Reshaping a nanobody against the endoribonuclease YoeB

An aspartate on a strand of the bacterial endoribonuclease YoeB marked the site studied here, with two more aspartates on one side of it and a patch of leucines and valines on the other. All structures and effects on binding described below were computed, not measured.

The target sequence was: MRLVWDPSAWEDYTHWQTIDRRVLKRVNTLIDSCLREPFAGIGKPEQLKYGAQGAWSRRITDEHRLVYLVDGDDLVILQARYHY

The starting nanobody sequence was: EVQLVESGGGVVQPGGSLRLSCAASGFTLGAYLMYWYRQAAGIERELIARISPTGNTKYVDSVKGRFTISRDNSENTMYLQMNSLRAEDTGLYYCAKLHWDRSRGELALIWGQGTLVTVSS

Co-folded model of the target and the binder:
């Protein structure tokens, strides 16, 4: 499965690179889990009810979510900072 | 301002070809999931093709082998090459961009205005 970044999600990721390495490590762990099993595993994966395209969410922290979707063999990261 | 402008529609005979263009402004087209939809009169818009940021393409069965989605990142433009056109391909053709609305927690599509394709003898 290939990892693909929405540009705004890449900005979220680079924010963590400079601000908080513990959060960055958590984000990396969640992404690695998604690449193996996109719909199950750590971070309480859940499908977003308001998304028509089947976006999924995992908990980074109480305040932050990893939002992603699966498009064929691509894992597309849509958000890696803030709650939606 | 994100904008999508379709062009290249027209009247063509069955078996003919057309190439549609989708010119994008306000964003880098190749960084997003992009789609072609079509709408026949009195019917809901239907997805016909998509292209991913990595260049992967997918098609609905009714257009496989006849339609080709592509893009030119230097022109910030997506294309739909339509060959072996049939009467049932008549309709209004839209390009669309996948958009993640953070404030609403929703996926949405941003649409162009469409370009008309008429296949008639």
């Amino acid at each position: 499965m290939r990892l693909v970044w929405d540009p705004s999600a890449w900005e979220d990721y680079t924010h963590w690179q400079t601000i908080d390495r513990r959060v960055l490590k958590r984000v990396n762990t969640l992404i690695d889990s998604c690449l193996r099993e996109p719909f199950a595993g750590i971070g309480k994966p859940e499908q977003l009810k308001y998304g028509a395209q089947g976006a999924w969410s995992r908990r980074i922290t109480d305040e932050h979510r990893l939002v992603y979707l699966v498009d064929g063999d691509d894992l597309v990261i849509l958000q890696a900072r803030y709650h939606y | 301002e994100v904008q999508l402008v379709e062009s290249g529609g027209g009247v063509v005979q069955p078996g003919g070809s057309l190439r549609l263009s989708c010119a994008a402004s306000g964003f880098t087209l190749g960084a997003y999931l992009m789609y072609w939809y079509r709408q026949a009169a009195g019917i809901e818009r239907e997805l016909i093709a998509r292209i991913s940021p990595t260049g992967n393409t997918k098609y609905v069965d009714s257009v496989k082998g006849r339609f080709t989605i592509s893009r030119d990142n230097s022109e910030n433009t997506m294309y739909l090459q339509m060959n072996s056109l049939r009467a049932e391909d008549t309709g209004l053709y839209y390009c669309a961009k996948l958009h993640w609305d953070r404030s609403r927690g929703e996926l949405a599509l941003i649409w162009g205005q469409g370009t008309l394709v008429t296949v008639s003898s």

Residues were numbered sequentially along each chain, without an antibody scheme. In the binder's CDR3 loop, Trp100 lay against target Leu48, Val67 and Leu78, Leu107 against target Ala55 and Leu69, and Arg102 formed a salt bridge with target Asp12. In CDR2, Arg50 paired with that landmark aspartate, target Asp71, while CDR1 rested on target Pro7 and Asp71. This nanobody was the initial template, meaning the best design so far, on which new replacements were made and against which they were judged.

The predicted outcome of R50S+R102T was a large loss of binding. Binder Arg50 had paired with target Asp71, and binder Arg102 with target Asp12 while also hydrogen bonding to the backbone of target Ser8. The design could not be placed reliably on YoeB, plausibly because short, neutral side chains could replace neither salt bridge.

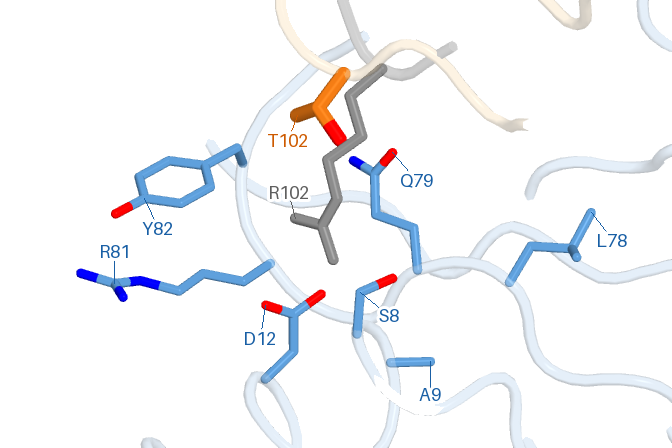
R102T is shown near target Ser8, Asp12 and Gln79, with the old side chain gray, the new one orange and target residues blue. The close-ups each come from a single predicted structure, whose polar contacts are dashed; the text counts only contacts that most of the models share.

Given L98Y+E106Q, modelled binding rose. In CDR3, Leu98 had only grazed target Gln53 and Leu69, whereas the larger tyrosine lay against both, and Gln106 settled on target Tyr50, which the glutamate had hardly reached. Binder Tyr35 gained a hydrogen bond to target Asp71, although binder Ser52 and Thr54 lost theirs to target Asp74 and binder Arg50 came near the like charge of target Arg2. Fuller packing apparently outweighed these costs, and this design became the template.

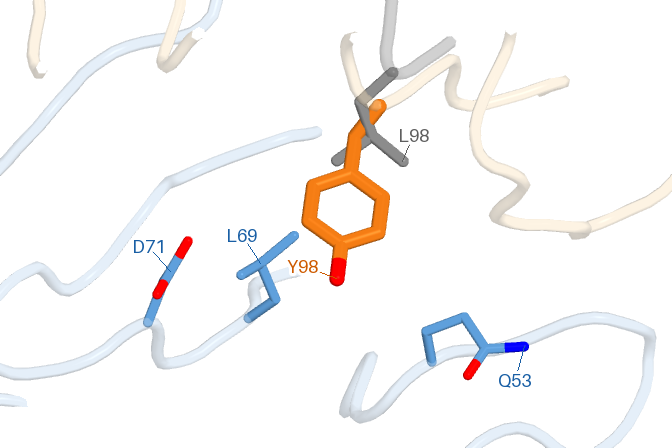
L98Y is shown with target Gln53, Leu69 and Asp71.

Against the template, A31S+T54V was predicted to make a better binder. Local contacts did not explain it: binder position 31 still only brushed target Trp5 and Pro7, and position 54 still had no lasting contact. Among several shifts elsewhere, binder Leu107 gained a backbone-to-backbone hydrogen bond with target Ala52, and binder Arg102 another hydrogen bond to target Ser8. Both replacements were carried forward.

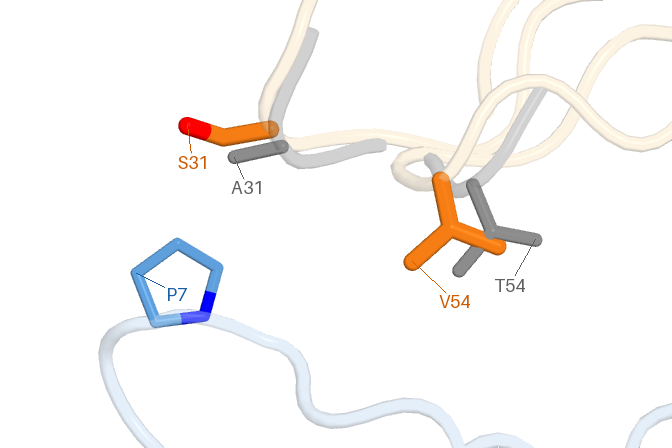
A31S+T54V is shown with target Pro7.

Computed affinity following S31Y+R102H decreased sharply, and no dependable binding geometry emerged. Binder Ser31 had been peripheral, but Arg102 had engaged target Ser8, Asp12 and Gln79. Histidine, shorter and mostly neutral, probably could not do the same, though the added bulk at position 31 may also have interfered.

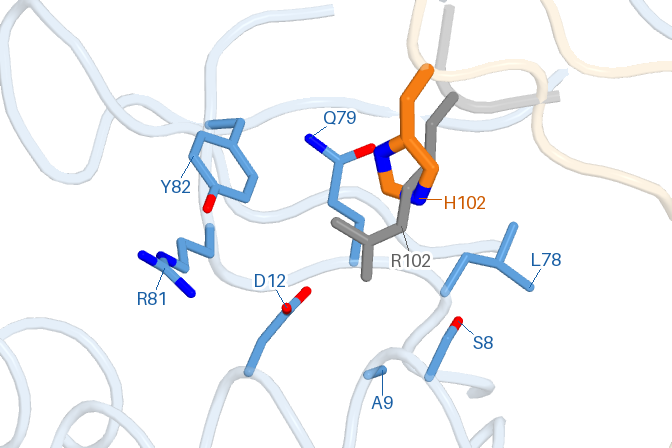
R102H is shown with target Ser8, Asp12 and Gln79.

For N56S+L107A, the expected outcome was a large loss of binding. Binder Asn56 had only skimmed target Arg2, while binder Leu107 had nestled among target Ala52, Ala55, Leu69 and Leu78. The new complex was too uncertain to inspect, but alanine would likely leave that nonpolar patch underfilled.

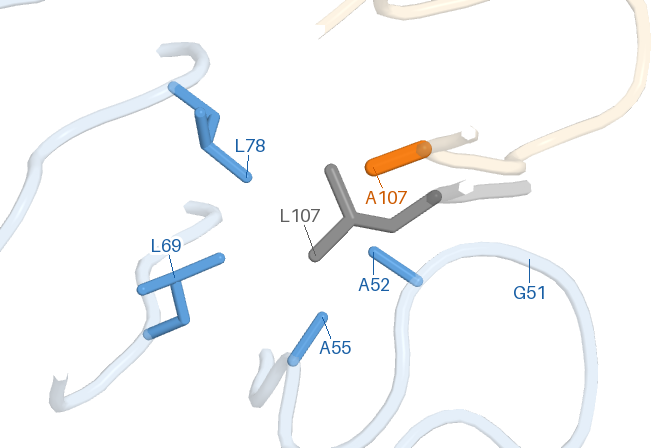
L107A is shown with target Ala52, Ala55, Leu69 and Leu78.

Predicted binding with Y98F+L107P dropped steeply. Binder Pro107 touched target Tyr50 in place of the leucine's four partners, and the backbone hydrogen bond to target Ala52 vanished. Binder Phe98 moved from target Ala52 and Leu69 to Leu78, and binder Tyr35 let go of target Asp71. Proline, with its constrained backbone and no amide hydrogen, may have reshaped CDR3.

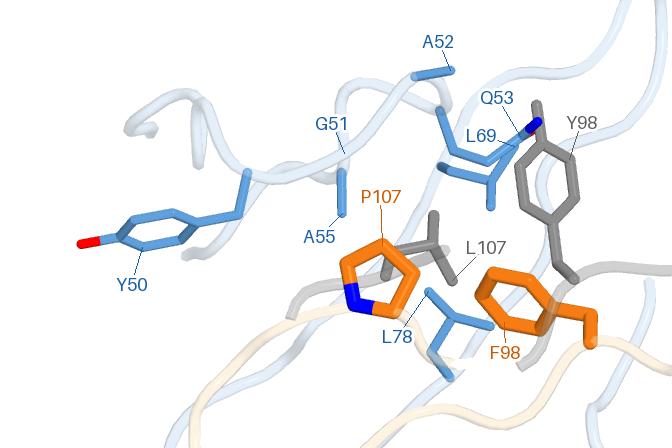
Y98F+L107P is shown with target Tyr50, Ala52, Leu69 and Leu78.

V54G+L107N was predicted to leave a far poorer binder, with no trustworthy placement on the target. Binder Val54 had made no stable contact, so suspicion fell on position 107. Asparagine is close to leucine in size, but its amide is costly to bury among nonpolar side chains. Glycine may also have loosened CDR2.

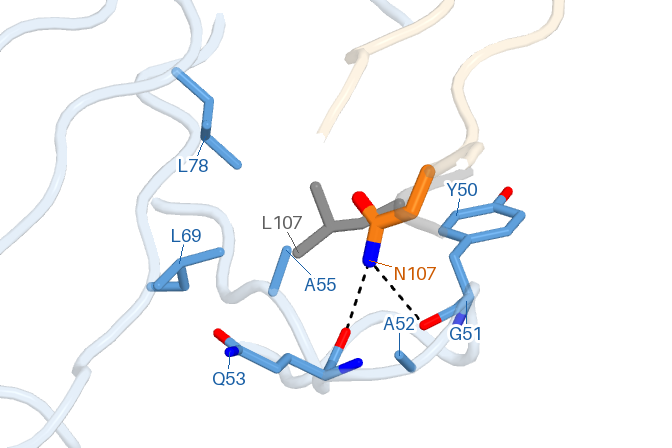
L107N is shown with target Ala52, Ala55, Leu69 and Leu78.

Modelled affinity after R102V+L107N decreased greatly. This design gave up both the arginine that paired with target Asp12 and the leucine that covered the nonpolar patch. Its position on YoeB was unresolved, consistent with CDR3 losing two anchors at once.

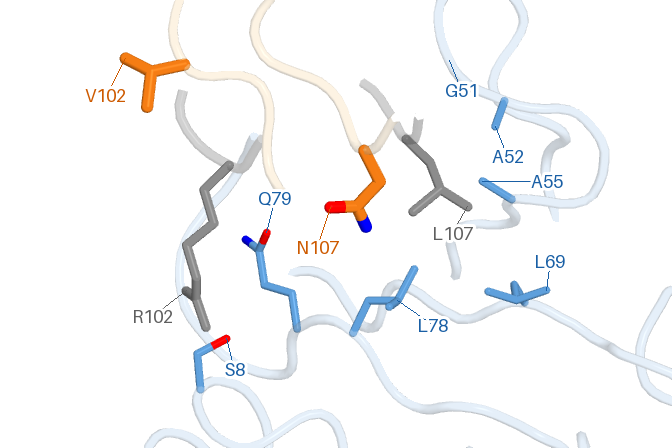
R102V+L107N is overlaid on the template's pose, with target Ser8, Ala52, Leu69 and Gln79.

The computed result of Y35R+R50H was a large loss of binding. Binder Arg35 formed a salt bridge with target Asp71, where the tyrosine had packed and hydrogen bonded. However, binder Arg50 had bridged both target Asp71 and Asp74, and His50 merely grazed target Arg2 and Asp74. A positive charge at a neighbouring position seemed no substitute for the original.

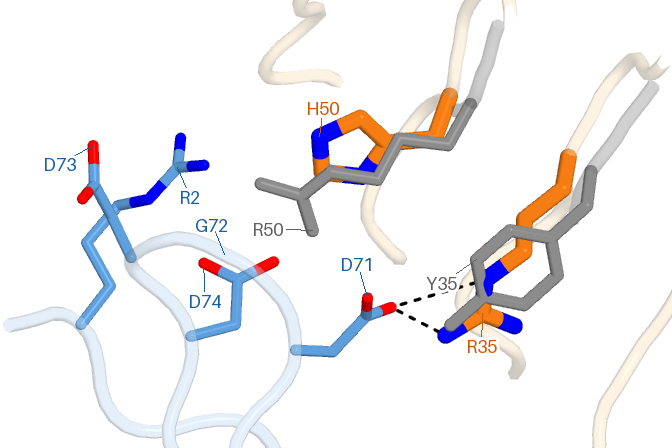
Y35R+R50H is shown with target Arg2, Asp71 and Asp74.

With Y32F+L107F, expected binding fell far below the template's. Binder Tyr32 had rested on target Pro7 and binder Leu107 on the nonpolar patch, but the new contacts could not be established. Phenylalanine preserved hydrophobicity at 107, so its broad, rigid ring may have fitted badly, though the hydroxyl lost at 32 could also have mattered.

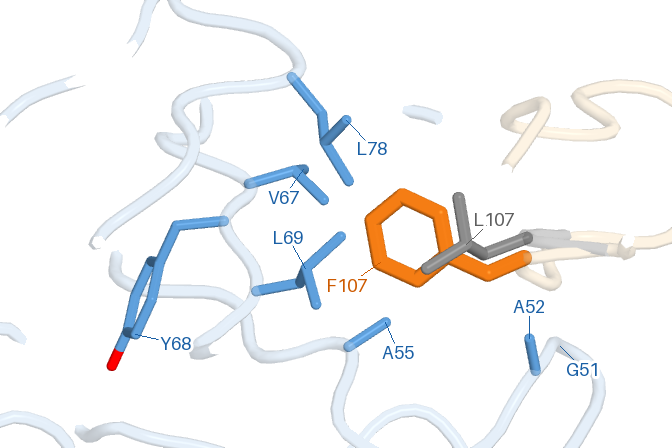
L107F is overlaid on the template's pose, with target Ala55, Val67, Leu69 and Leu78.

L33D+G105D was predicted to make a much poorer binder, and it yielded no credible complex. Binder Leu33 had sat at the fringe of target Asp71, Asp74 and Val76, where another carboxylate would probably be repelled. Binder Gly105 had just reached target Leu48 and Tyr84, and there may have been little room there for a charged side chain.

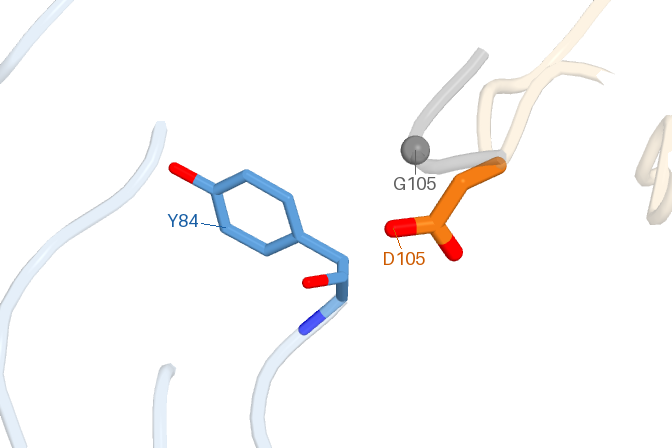
G105D is overlaid on the template's pose, with target Tyr84.

Predicted affinity following S31V+P53A decreased sharply. Binder Pro53 had leaned on target Val4 and binder Ser31 had brushed target Trp5 and Pro7, but neither new residue held a contact. Binder Tyr98 also left target Ala52. The proline may have supplied both a small nonpolar surface and useful stiffness in CDR2.

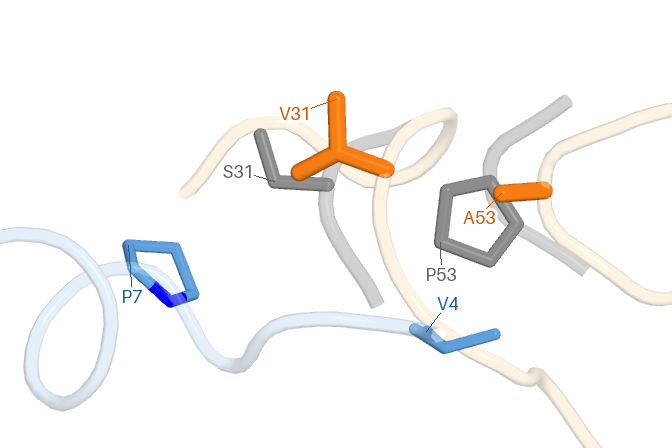
S31V+P53A is shown with target Val4 and Pro7.

The modelled outcome of Y32N+L107R was a large loss of binding, with no settled arrangement of the two proteins. The design removed the ring that had covered target Pro7 and put a long, charged side chain where leucine had met alanines and leucines. Either change could have spoiled nonpolar packing.

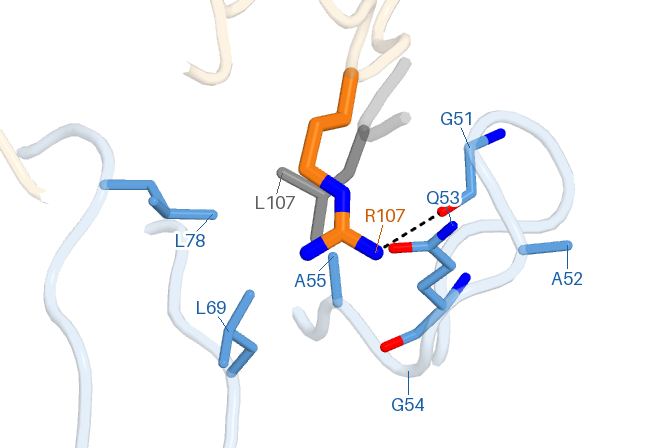
L107R is shown with target Ala52, Ala55, Leu69 and Leu78.

Given Y35K+R50Y, computed binding dropped heavily. Binder Lys35 paired with target Asp71, but binder Tyr50 only lay against target Asp74, without the arginine's two salt bridges. CDR3 also lost hydrogen bonds to target Ser8 and Ala52. Once more, charge at 35 apparently failed to compensate for charge removed from 50.

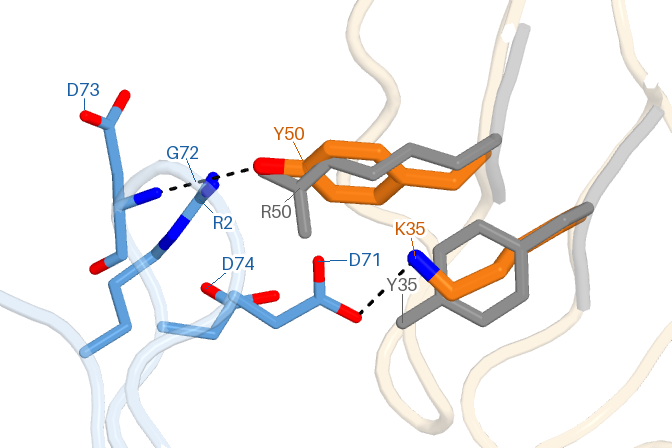
Y35K+R50Y is shown with target Arg2, Asp71 and Asp74.

Relative to the template, N56S+L107S was predicted to give a far weaker binder. No reliable structure was available to explain it, but serine, small and polar, seemed ill suited to replace leucine against target Ala55, Leu69 and Leu78. As in the alanine design, a contribution from N56S could not be excluded.

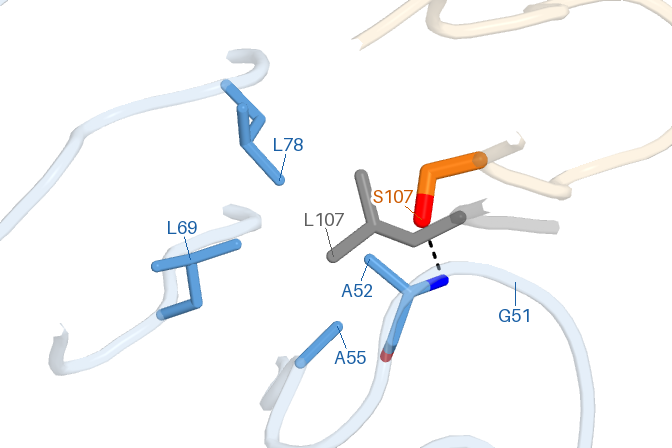
L107S is shown with target Ala52, Ala55, Leu69 and Leu78.

Expected affinity after Q106Y+L107I decreased greatly. Binder Tyr106 lost the glutamine's contact with target Tyr50. Binder Ile107 kept only target Leu78 of the leucine's partners and lacked the backbone hydrogen bond to target Ala52. Even an isomer of leucine, branching closer to the backbone, may have been the wrong shape, although its bulky new neighbour could also have displaced the loop.

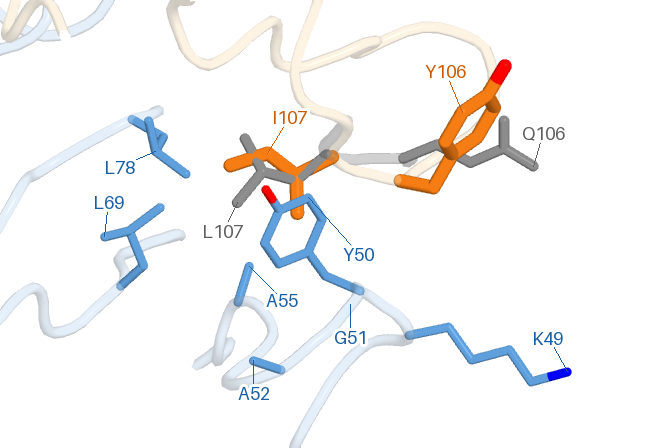
Q106Y+L107I is shown with target Tyr50, Ala52, Leu69 and Leu78.

The predicted outcome of L33N+Y35H was a gain in binding. Binder Leu33 had made only glancing contacts, whereas Asn33 hydrogen bonded to both target Asp71 and Asp74, and binder His35 kept the tyrosine's hydrogen bond to Asp71. Binder Tyr98 moved onto target Asp71, while CDR3 shed a few other contacts. A neutral amide can donate hydrogen bonds to carboxylates, which may explain why asparagine suited position 33 better than leucine or aspartate. This design became the template.

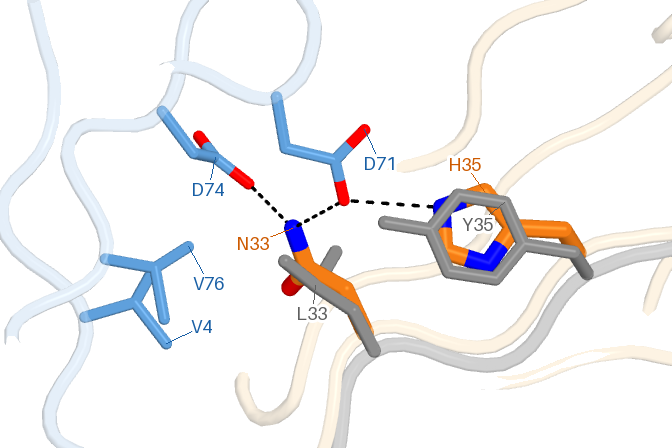
L33N+Y35H is shown with target Asp71, Asp74 and Val76.

Modelled binding with N33L+K58Y dropped steeply. The restored binder Leu33 touched target Asp71 but lacked the asparagine's two hydrogen bonds. Binder Lys58 had formed a salt bridge with target Asp73, and the tyrosine found no steady partner. Both replacements removed polar links to the acidic cluster, so their shares of the loss could not be separated.

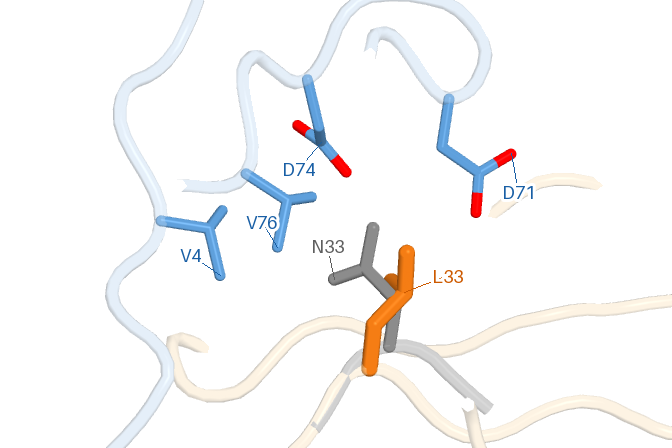
N33L is shown with target Asp71, Asp74 and Val76.

H35T+R50S was predicted to leave a far poorer binder, whose placement was uncertain. Binder His35 and Arg50 had both held target Asp71, by a hydrogen bond and a salt bridge respectively. Threonine and serine were probably too short to reach it, and neither offered a countercharge.

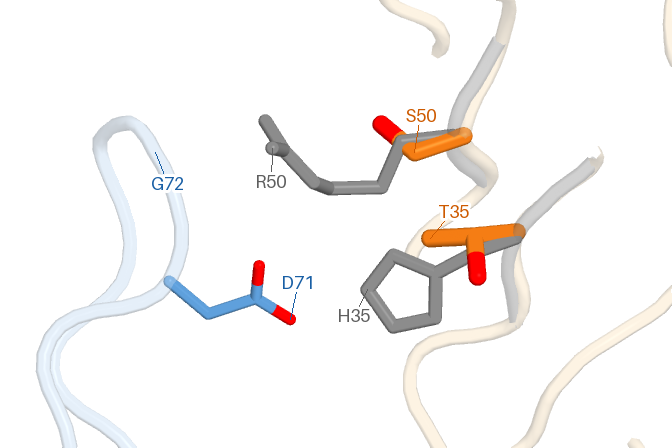
H35T+R50S is overlaid on the template's pose, with target Asp71 and Gly72.

The best design overall carried A31S+L33N+Y35H+T54V+L98Y+E106Q. It was predicted to bind far better than the starting nanobody, and its interface was modelled with confidence.

Its sequence was: EVQLVESGGGVVQPGGSLRLSCAASGFTLGSYNMHWYRQAAGIERELIARISPVGNTKYVDSVKGRFTISRDNSENTMYLQMNSLRAEDTGLYYCAKYHWDRSRGQLALIWGQGTLVTVSS

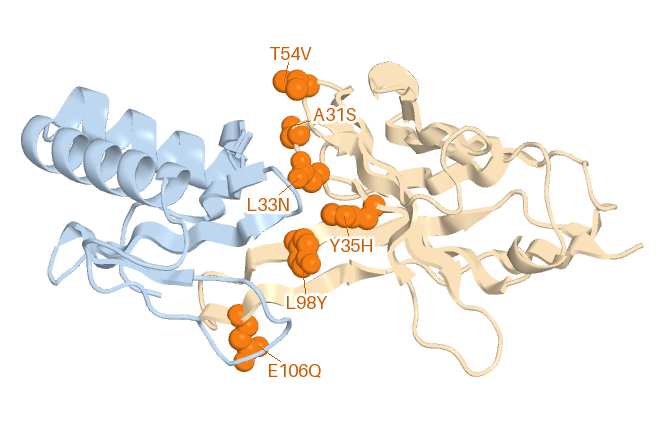
The whole final complex is shown with the target pale blue, the binder pale orange and the side chains that differ from the start as orange spheres.

Opposite target Asp71, Asp73 and Asp74, the predictions favored hydrogen bond donors and well-placed positive charges: binder Asn33, His35, Arg50 and Lys58. On the target's nonpolar surface they favored binder Tyr98 against target Leu69, and binder Leu107 against target Ala52 and Ala55 with its backbone hydrogen bond intact. Binder Trp100, never replaced, covered target Leu48, Val67, Leu78 and Tyr84. Binder Arg102 supplied a long, positive side chain for target Ser8 and Asp12, while binder Tyr32, Pro53 and Gln106 added packing on target Pro7, Val4 and Tyr50 respectively.

The predictions disfavored designs that removed binder Arg50 or Arg102, brought negative charge toward the target's aspartates, or exchanged binder Leu107 for anything tried, whether smaller, larger, polar or differently branched. Because replacements always came in pairs, these preferences were inferences, best supported where the same position was changed alongside several different partners.